The target is an ArsR family transcriptional regulator from Alphaproteobacteria: MDAQSAVSALGALAQEHRLALFRLLVQAGEDGMPAGAIADALGVPNSSLSFHLAQLSKAGLVLQERRHRSIIYRADYGAMNDLLDYLMENCCAGADCGSTPGCAVENPETQPERKSA

The starting design is a 65-residue minibinder: QSRRLMRRFRRLFRFAKRVGRRNGRFSPALEREGERALRKIAANPGNERAKAEFARVFVELMFLQ

Predicted starting complex, target first:
Amino acid sequence: MDAQSAVSALGALAQEHRLALFRLLVQAGEDGMPAGAIADALGVPNSSLSFHLAQLSKAGLVLQERRHRSIIYRADYGAMNDLLDYLMENCCAGADCGSTPGCAVENPETQPERKSA
Amino acid sequence: QSRRLMRRFRRLFRFAKRVGRRNGRFSPALEREGERALRKIAANPGNERAKAEFARVFVELMFLQ
């Protein structure tokens, strides 16, 4: 995942209704949910939901699948995991968290709570 | 269970909670959601669903206005 894609994903998720929507789709798993069920669960009008689904889909965070006359929405776990991996690369104040045993244990200077600036 | 992976997740969560507290977005409910997701990841590091839920909690703490 590149920085542009990460910014797009974060922007799409940084809204109360879109976060709640995404949480619902994660809970629904691979089966997903139709738009009506999502609107019901969130307590929002279908028009507002359509806008939020479009924003999440544009950012690549939500997949849609047509089943006969219904559209089923699912969370794109791969896209979210890519976002998480991107964020993890920056979590240890520049240390490579994947190449050393525990960034906090191996590097005492990574105690940001003790050295507030 | 990968100890290295879990240490990275817990550090990311600690950082996000600090930011959320500073900016008024922290809640005990949100912390419990994050802890649940981390427990599921610890039990199964291949749990993509739990990783997606943790990422959602992280964004809420860090970026929600």

The site is largely helical. Target residues Leu10, Leu13, Leu19, Phe22 and Val26 form a hydrophobic surface together with Tyr77, Met80, Leu84, Leu87 and Met88, while Arg23 and Asn81 supply polar groups. The binder meets this surface mainly through helix 3, with further contacts from helices 1 and 2.

All structures and binding outcomes here are computed by a model, not measured. Each candidate makes one edit to the reference, the best binder so far, which at first is the starting design.

## Candidate 1

The edit is glutamate 48 to arginine, in helix 3, where the glutamate only grazes target Tyr77 and Asn81. The candidate far outperforms the starting design in silico and becomes the reference.

The binder shifts on the target, and Arg48 makes a backbone hydrogen bond to target Asn81. Binder Phe15 reaches target Cys97, while binder Leu12 leaves target Cys91. The gain may owe more to this repositioning than to any contact of the arginine side chain.

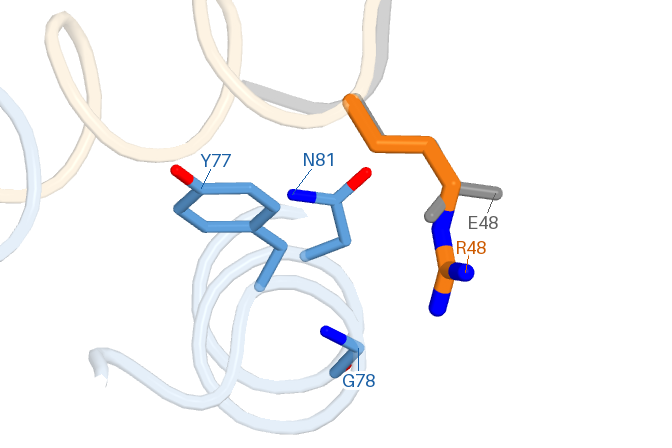
Glutamate 48 (gray) to arginine (orange), with the old binder laid onto the new pose and target Tyr77, Gly78 and Asn81 in blue. Throughout, dashed lines are the polar contacts of just the one model drawn; the description keeps to bonds found in a majority of the models.

## Candidate 2

In helix 1, changing arginine 8 to histidine replaces a residue that rests against target Met88 and hydrogen-bonds to its backbone. By the model, this candidate is far less likely to bind, and it is dropped. No reliable complex is predicted. Histidine may be too short to make the same contacts.

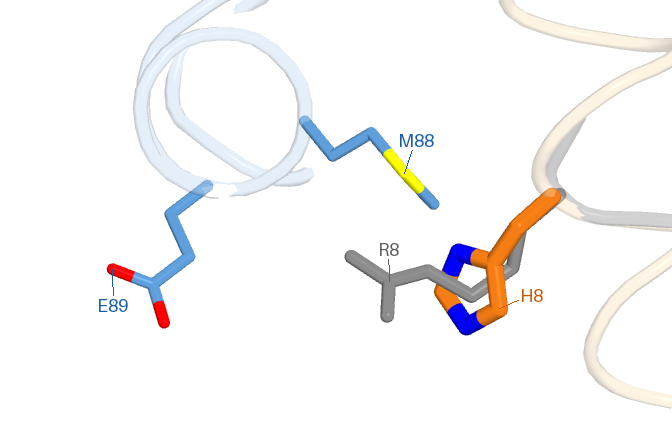
Arginine 8 to histidine, overlaid on the reference pose, with target Met88 and Glu89.

## Candidate 3

Glutamate 33 to glutamine alters the helix 2 residue that forms a salt bridge with target Arg23. The candidate underperforms by a wide margin in silico, so the reference stands. The model cannot place this binder with confidence. Since glutamine is similar in size but neutral, the negative charge is probably what matters.

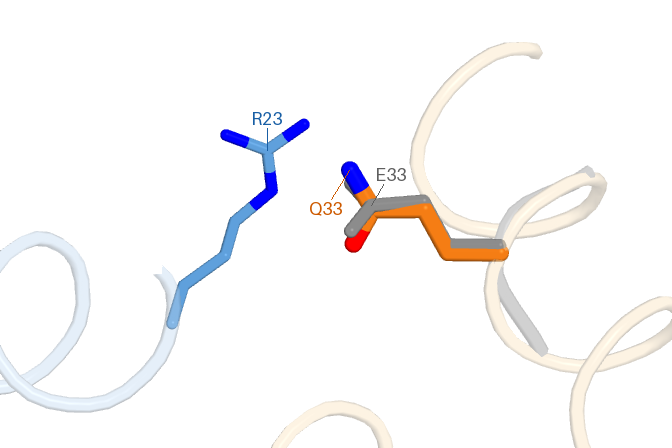
Glutamate 33 to glutamine, overlaid on the reference pose, with target Arg23.

## Candidate 4

Near the binder's C terminus, leucine 64 to alanine shortens a loop residue lying against target Gln15, Glu16 and Leu19. Predicted binding is about the same, and the leucine stays. Ala64 only brushes target Leu19, and binder Phe63 loses contact with target Leu87, suggesting that the packing of Leu64 contributes little.

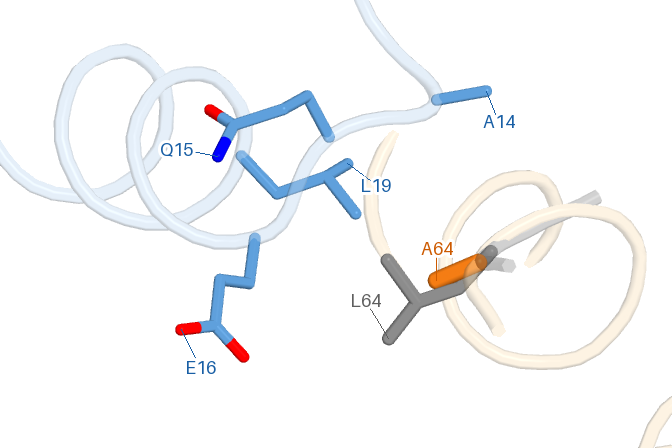
Leucine 64 to alanine, with target Ala14, Gln15, Glu16 and Leu19.

## Candidate 5

The next edit is alanine 52 to leucine, in helix 3, where the methyl group sits against target Tyr77 and Met80. The model rates binding far less likely, and the edit is set aside. No dependable pose emerges. The helix probably lies too close to the target here to admit a larger side chain.

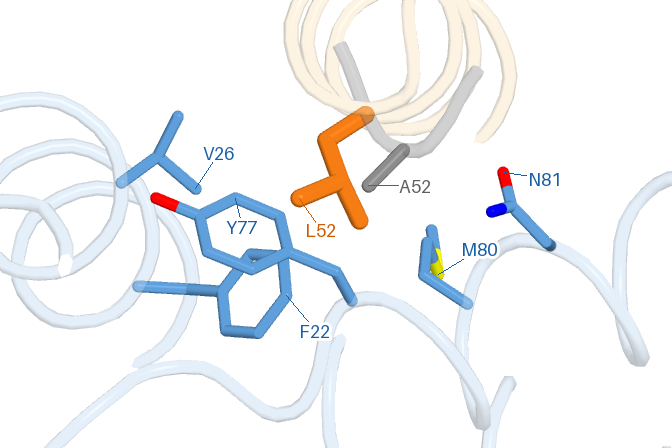
Alanine 52 to leucine, with target Phe22, Val26, Tyr77, Met80 and Asn81.

## Candidate 6

Glutamate 53 to lysine reverses the charge of a helix 3 residue touching target Val26. In silico, the candidate falls far below the reference and is not kept. Its placement is uncertain, and the old contact does not explain the loss. Added positive charge may be unfavorable near target Arg23 or the binder's own arginines.

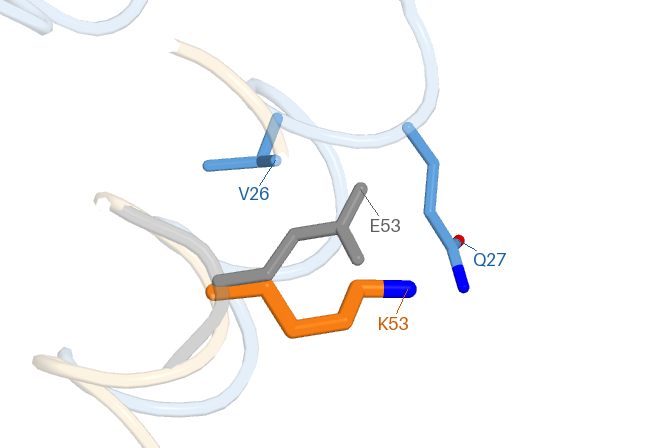
Glutamate 53 to lysine, overlaid on the reference pose, with target Val26 and Gln27.

## Candidate 7

Arginine 56 to isoleucine changes the middle of helix 3. The arginine lies against target Leu19, Phe22 and Arg23, bringing like charges close together. This candidate is more likely to bind, by the model, and becomes the reference.

Ile56 keeps those partners and adds target Val26. Binder Glu60 gains a salt bridge with target Arg23. Binder Arg48 takes over from Ala52 against target Tyr77, and binder Ala52 takes over from Glu53 against target Val26. The likely explanation is that isoleucine suits the hydrophobic patch while removing the repulsion.

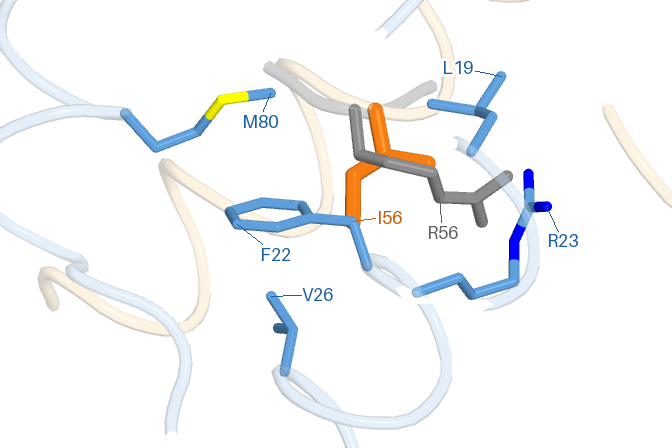
Arginine 56 to isoleucine, with target Leu19, Phe22, Arg23, Val26 and Met80.

## Candidate 8

Also in helix 3, phenylalanine 58 to isoleucine replaces a ring that contacts target Leu87 and Cys91. The candidate outperforms the reference in silico, and the edit is carried forward.

Ile58 only skims target Leu87. Elsewhere, binder Val59 gains contact with target Leu13, and binder Phe15 loses target Cys92. The contacts of Ile58 do not account for the gain, though removing the bulky ring may let the helix seat better.

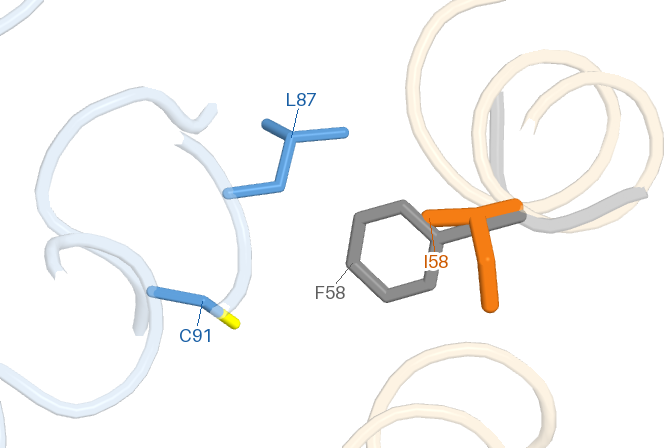
Phenylalanine 58 to isoleucine, with target Leu87 and Cys91.

## Candidate 9

Isoleucine 58 to leucine moves the branch point of a side chain that scarcely reaches target Leu87. The model finds binding about equally likely, so isoleucine remains. Leu58 meets target Leu87 more fully and binder Arg8 gains target Met88, but binder Ala55 loses target Met80 and Leu84. These changes may offset one another.

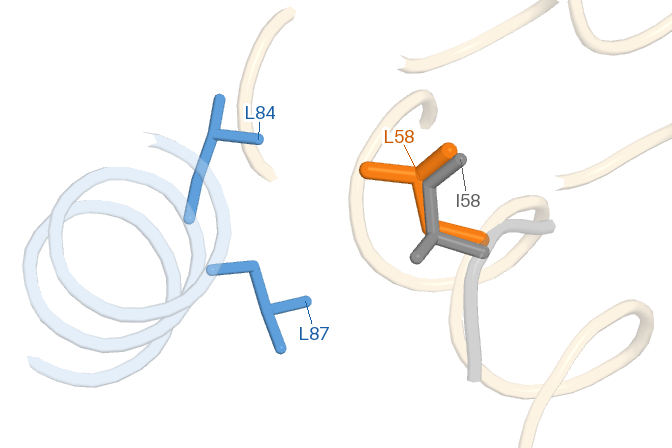
Isoleucine 58 to leucine, with target Leu84 and Leu87.

## Candidate 10

Isoleucine 58 to valine trims the same side chain beside target Leu87. The candidate matches the reference in silico and does not replace it. Val58 makes similarly faint contact, which suggests that the exact shape of an aliphatic residue matters little here.

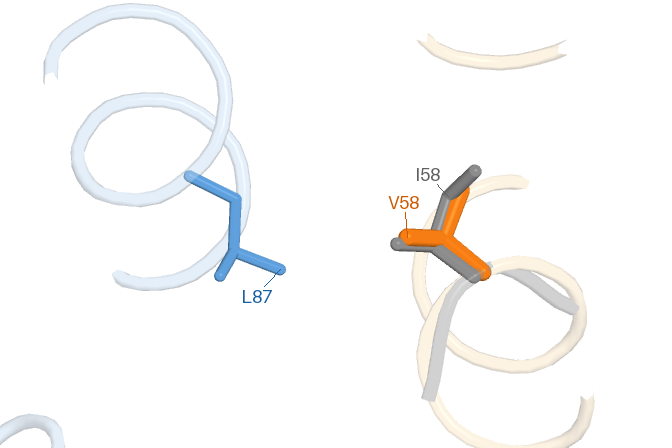
Isoleucine 58 to valine, with target Leu87.

## Candidate 11

In helix 1, phenylalanine 15 to methionine exchanges a ring resting on target Cys91 for a flexible chain. Predicted binding is essentially unchanged, as is the reference. Met15 still contacts target Cys91, and binder Arg8 gains target Met88. An aromatic ring seems unnecessary for this contact.

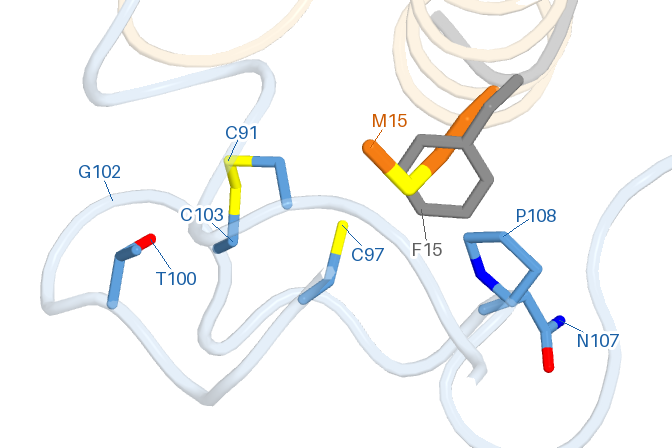
Phenylalanine 15 to methionine, with target residues including Cys91, Cys97 and Cys103.

## Candidate 12

The edit is arginine 48 to threonine. In the reference, the arginine lies against target Tyr77 and makes a backbone hydrogen bond to target Asn81. The two designs perform alike in silico, and arginine is retained. Thr48 gives up the tyrosine contact but keeps the hydrogen bond, while binder Phe15 gains target Cys92. The long, charged side chain appears dispensable.

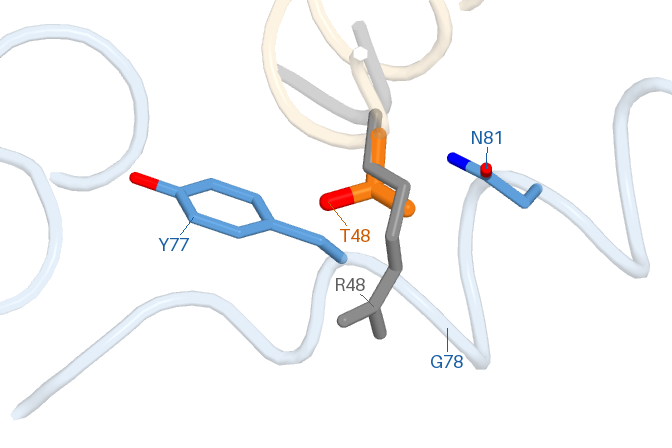
Arginine 48 to threonine, with target Tyr77, Gly78 and Asn81.

## Candidate 13

Phenylalanine 15 to tyrosine adds a hydroxyl to the ring that touches target Cys91. By the model, the candidate is about as likely to bind, and it is not adopted. Tyr15 contacts target Cys92 instead, apparently an even exchange.

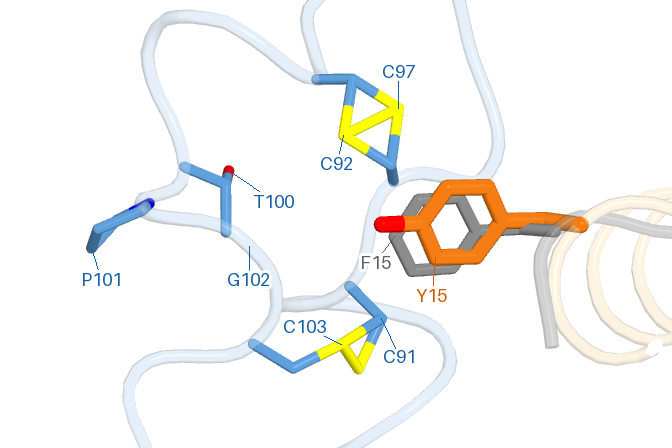
Phenylalanine 15 to tyrosine, with target residues including Cys91, Cys92 and Cys97.

## Candidate 14

Arginine 48 to glutamate restores the starting residue at the position that contacts target Tyr77 and Asn81. The candidate is level with the reference in silico, so arginine stays.

Glu48 loses the packing against target Tyr77 but preserves the backbone hydrogen bond to target Asn81. Reversing the edit of candidate 1 therefore does not undo its large predicted gain. Perhaps, with Ile56 and Ile58 present, the binder holds its pose without help from this side chain.

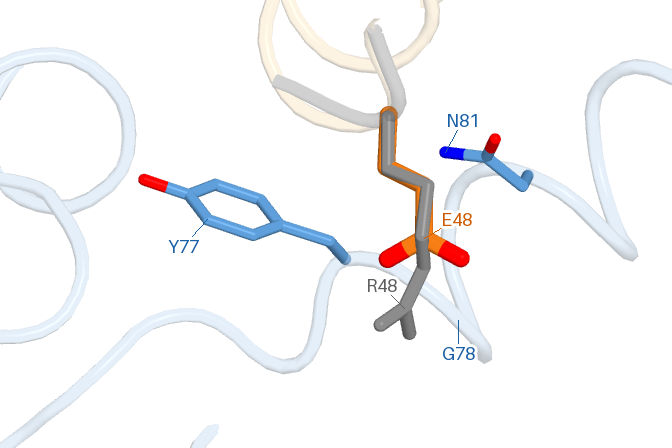
Arginine 48 to glutamate, with target Tyr77, Gly78 and Asn81.

## Candidate 15

At the end of helix 3, phenylalanine 63 to histidine changes a ring lying against target Leu10 and Leu87. This candidate underperforms in silico and is dropped. His63 finds no consistent partner, binder Ala55 loses target Met80, and binder Ile56 loses target Leu19. The more polar ring probably suits the leucines poorly, loosening the packing along the helix.

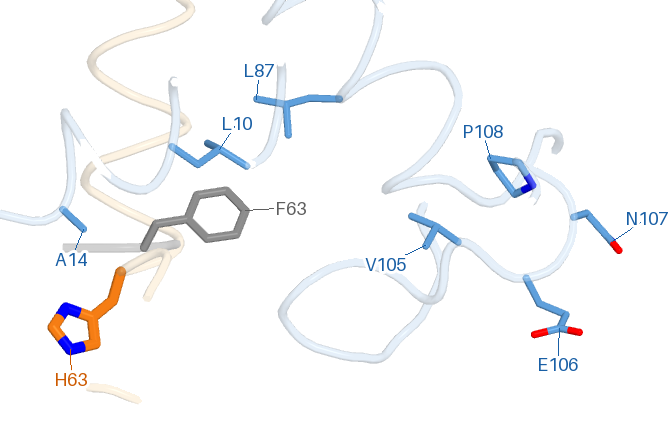
Phenylalanine 63 to histidine, with target residues including Leu10, Ala14 and Leu87.

## Candidate 16

Arginine 49 to proline falls early in helix 3. The arginine hydrogen-bonds to the backbone of target Val26 and Gln27 and leans on target Gln27 and Tyr77. Modelled binding holds steady, and the reference is kept.

Pro49 retains only the tyrosine contact. Binder Arg8 and Arg48 gain packing against target Met88 and Asn81, respectively, while binder Ala52 and Ala55 lose target Met80. The hydrogen bonds seem expendable, and proline may be tolerated because it lies near the start of the helix.

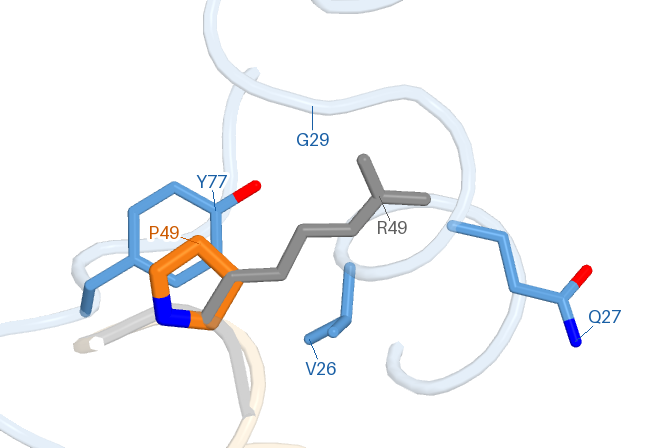
Arginine 49 to proline, with target Val26, Gln27, Gly29 and Tyr77.

## Candidate 17

Arginine 11 to methionine removes a charge from helix 1, where the arginine has only glancing contact with target Ala95, Asp96 and Cys97. The model sees no clear difference, and the edit is not carried forward. Met11 settles against target Asp96, and binder Arg8 gains target Met88. Contact with the loop around target Asp96 seems to add little.

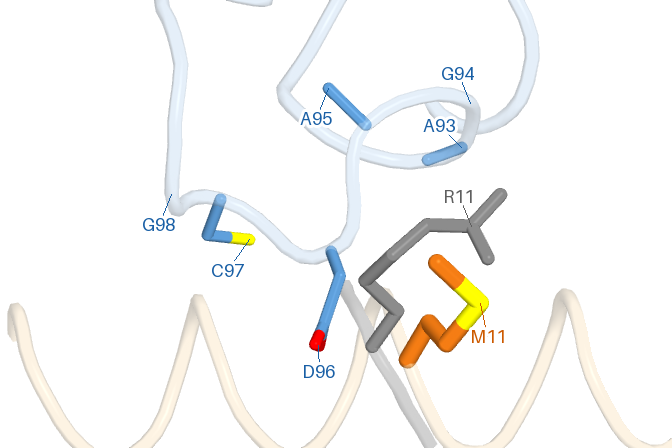
Arginine 11 to methionine, with target residues Ala93 through Gly98.

## Candidate 18

Phenylalanine 15 to valine puts a small, branched side chain in place of the ring on target Cys91. In silico, the candidate is on a par with the reference, which stands. Val15 contacts target Cys92 and Cys97 instead, suggesting that this edge of the site accommodates side chains of quite different sizes.

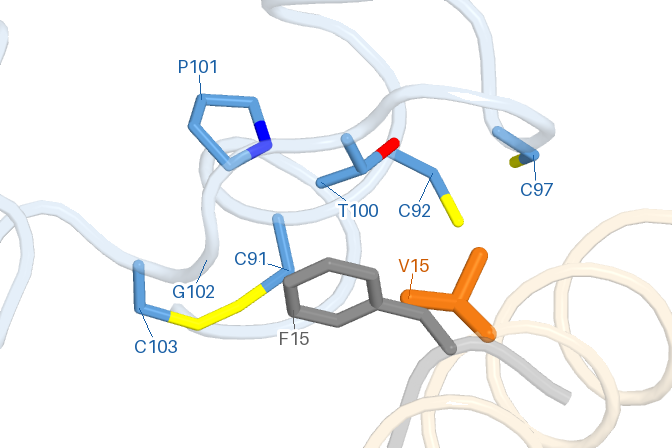
Phenylalanine 15 to valine, with target residues including Cys91, Cys92 and Cys97.

## Final design

The best design overall is candidate 8, which combines glutamate 48 to arginine, arginine 56 to isoleucine and phenylalanine 58 to isoleucine. By the model, it is far more likely to bind than the starting design, and its interface is predicted with confidence.

Its sequence is: QSRRLMRRFRRLFRFAKRVGRRNGRFSPALEREGERALRKIAANPGNRRAKAEFAIVIVELMFLQ

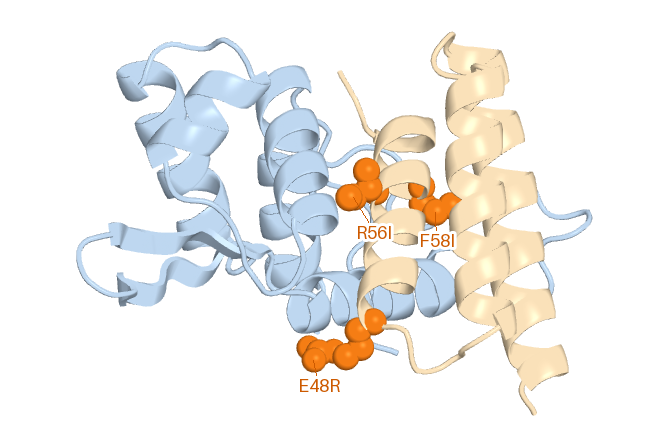
The final complex, with the target in pale blue, the binder in pale orange and the side chains that differ from the start as orange spheres.

## What the predictions favor

The predictions favor a helix with a mostly nonpolar face laid across the target's hydrophobic surface. On the binder, position 56 does better with isoleucine than arginine against target Leu19, Phe22, Arg23 and Val26. Position 52 favors a small residue, alanine, beside target Val26 and Met80, and position 63 favors a hydrophobic ring against target Leu10 and Leu87. At position 58, isoleucine is preferred to phenylalanine, with leucine and valine serving about as well. Binder Phe9, Leu12, Phe54, Ala55 and Val59 extend the packing, although no edit tests them.

Among polar contacts, the model favors a negative charge at binder position 33 to pair with target Arg23, which binder Glu60 also engages. It prefers arginine to histidine at position 8, which in the final design forms a salt bridge with target Glu89. Binder positions 11, 15, 49 and 64 tolerate the replacements tried. Position 48 depends on context: arginine brings a large predicted gain in the starting design, yet threonine or glutamate does about as well in the final one, where each keeps the backbone hydrogen bond to target Asn81.

The predictions argue against added bulk at binder position 52, positive charge at 53 or 56, phenylalanine at 58, a polar ring at 63, and giving up either Arg8 or the charge of Glu33.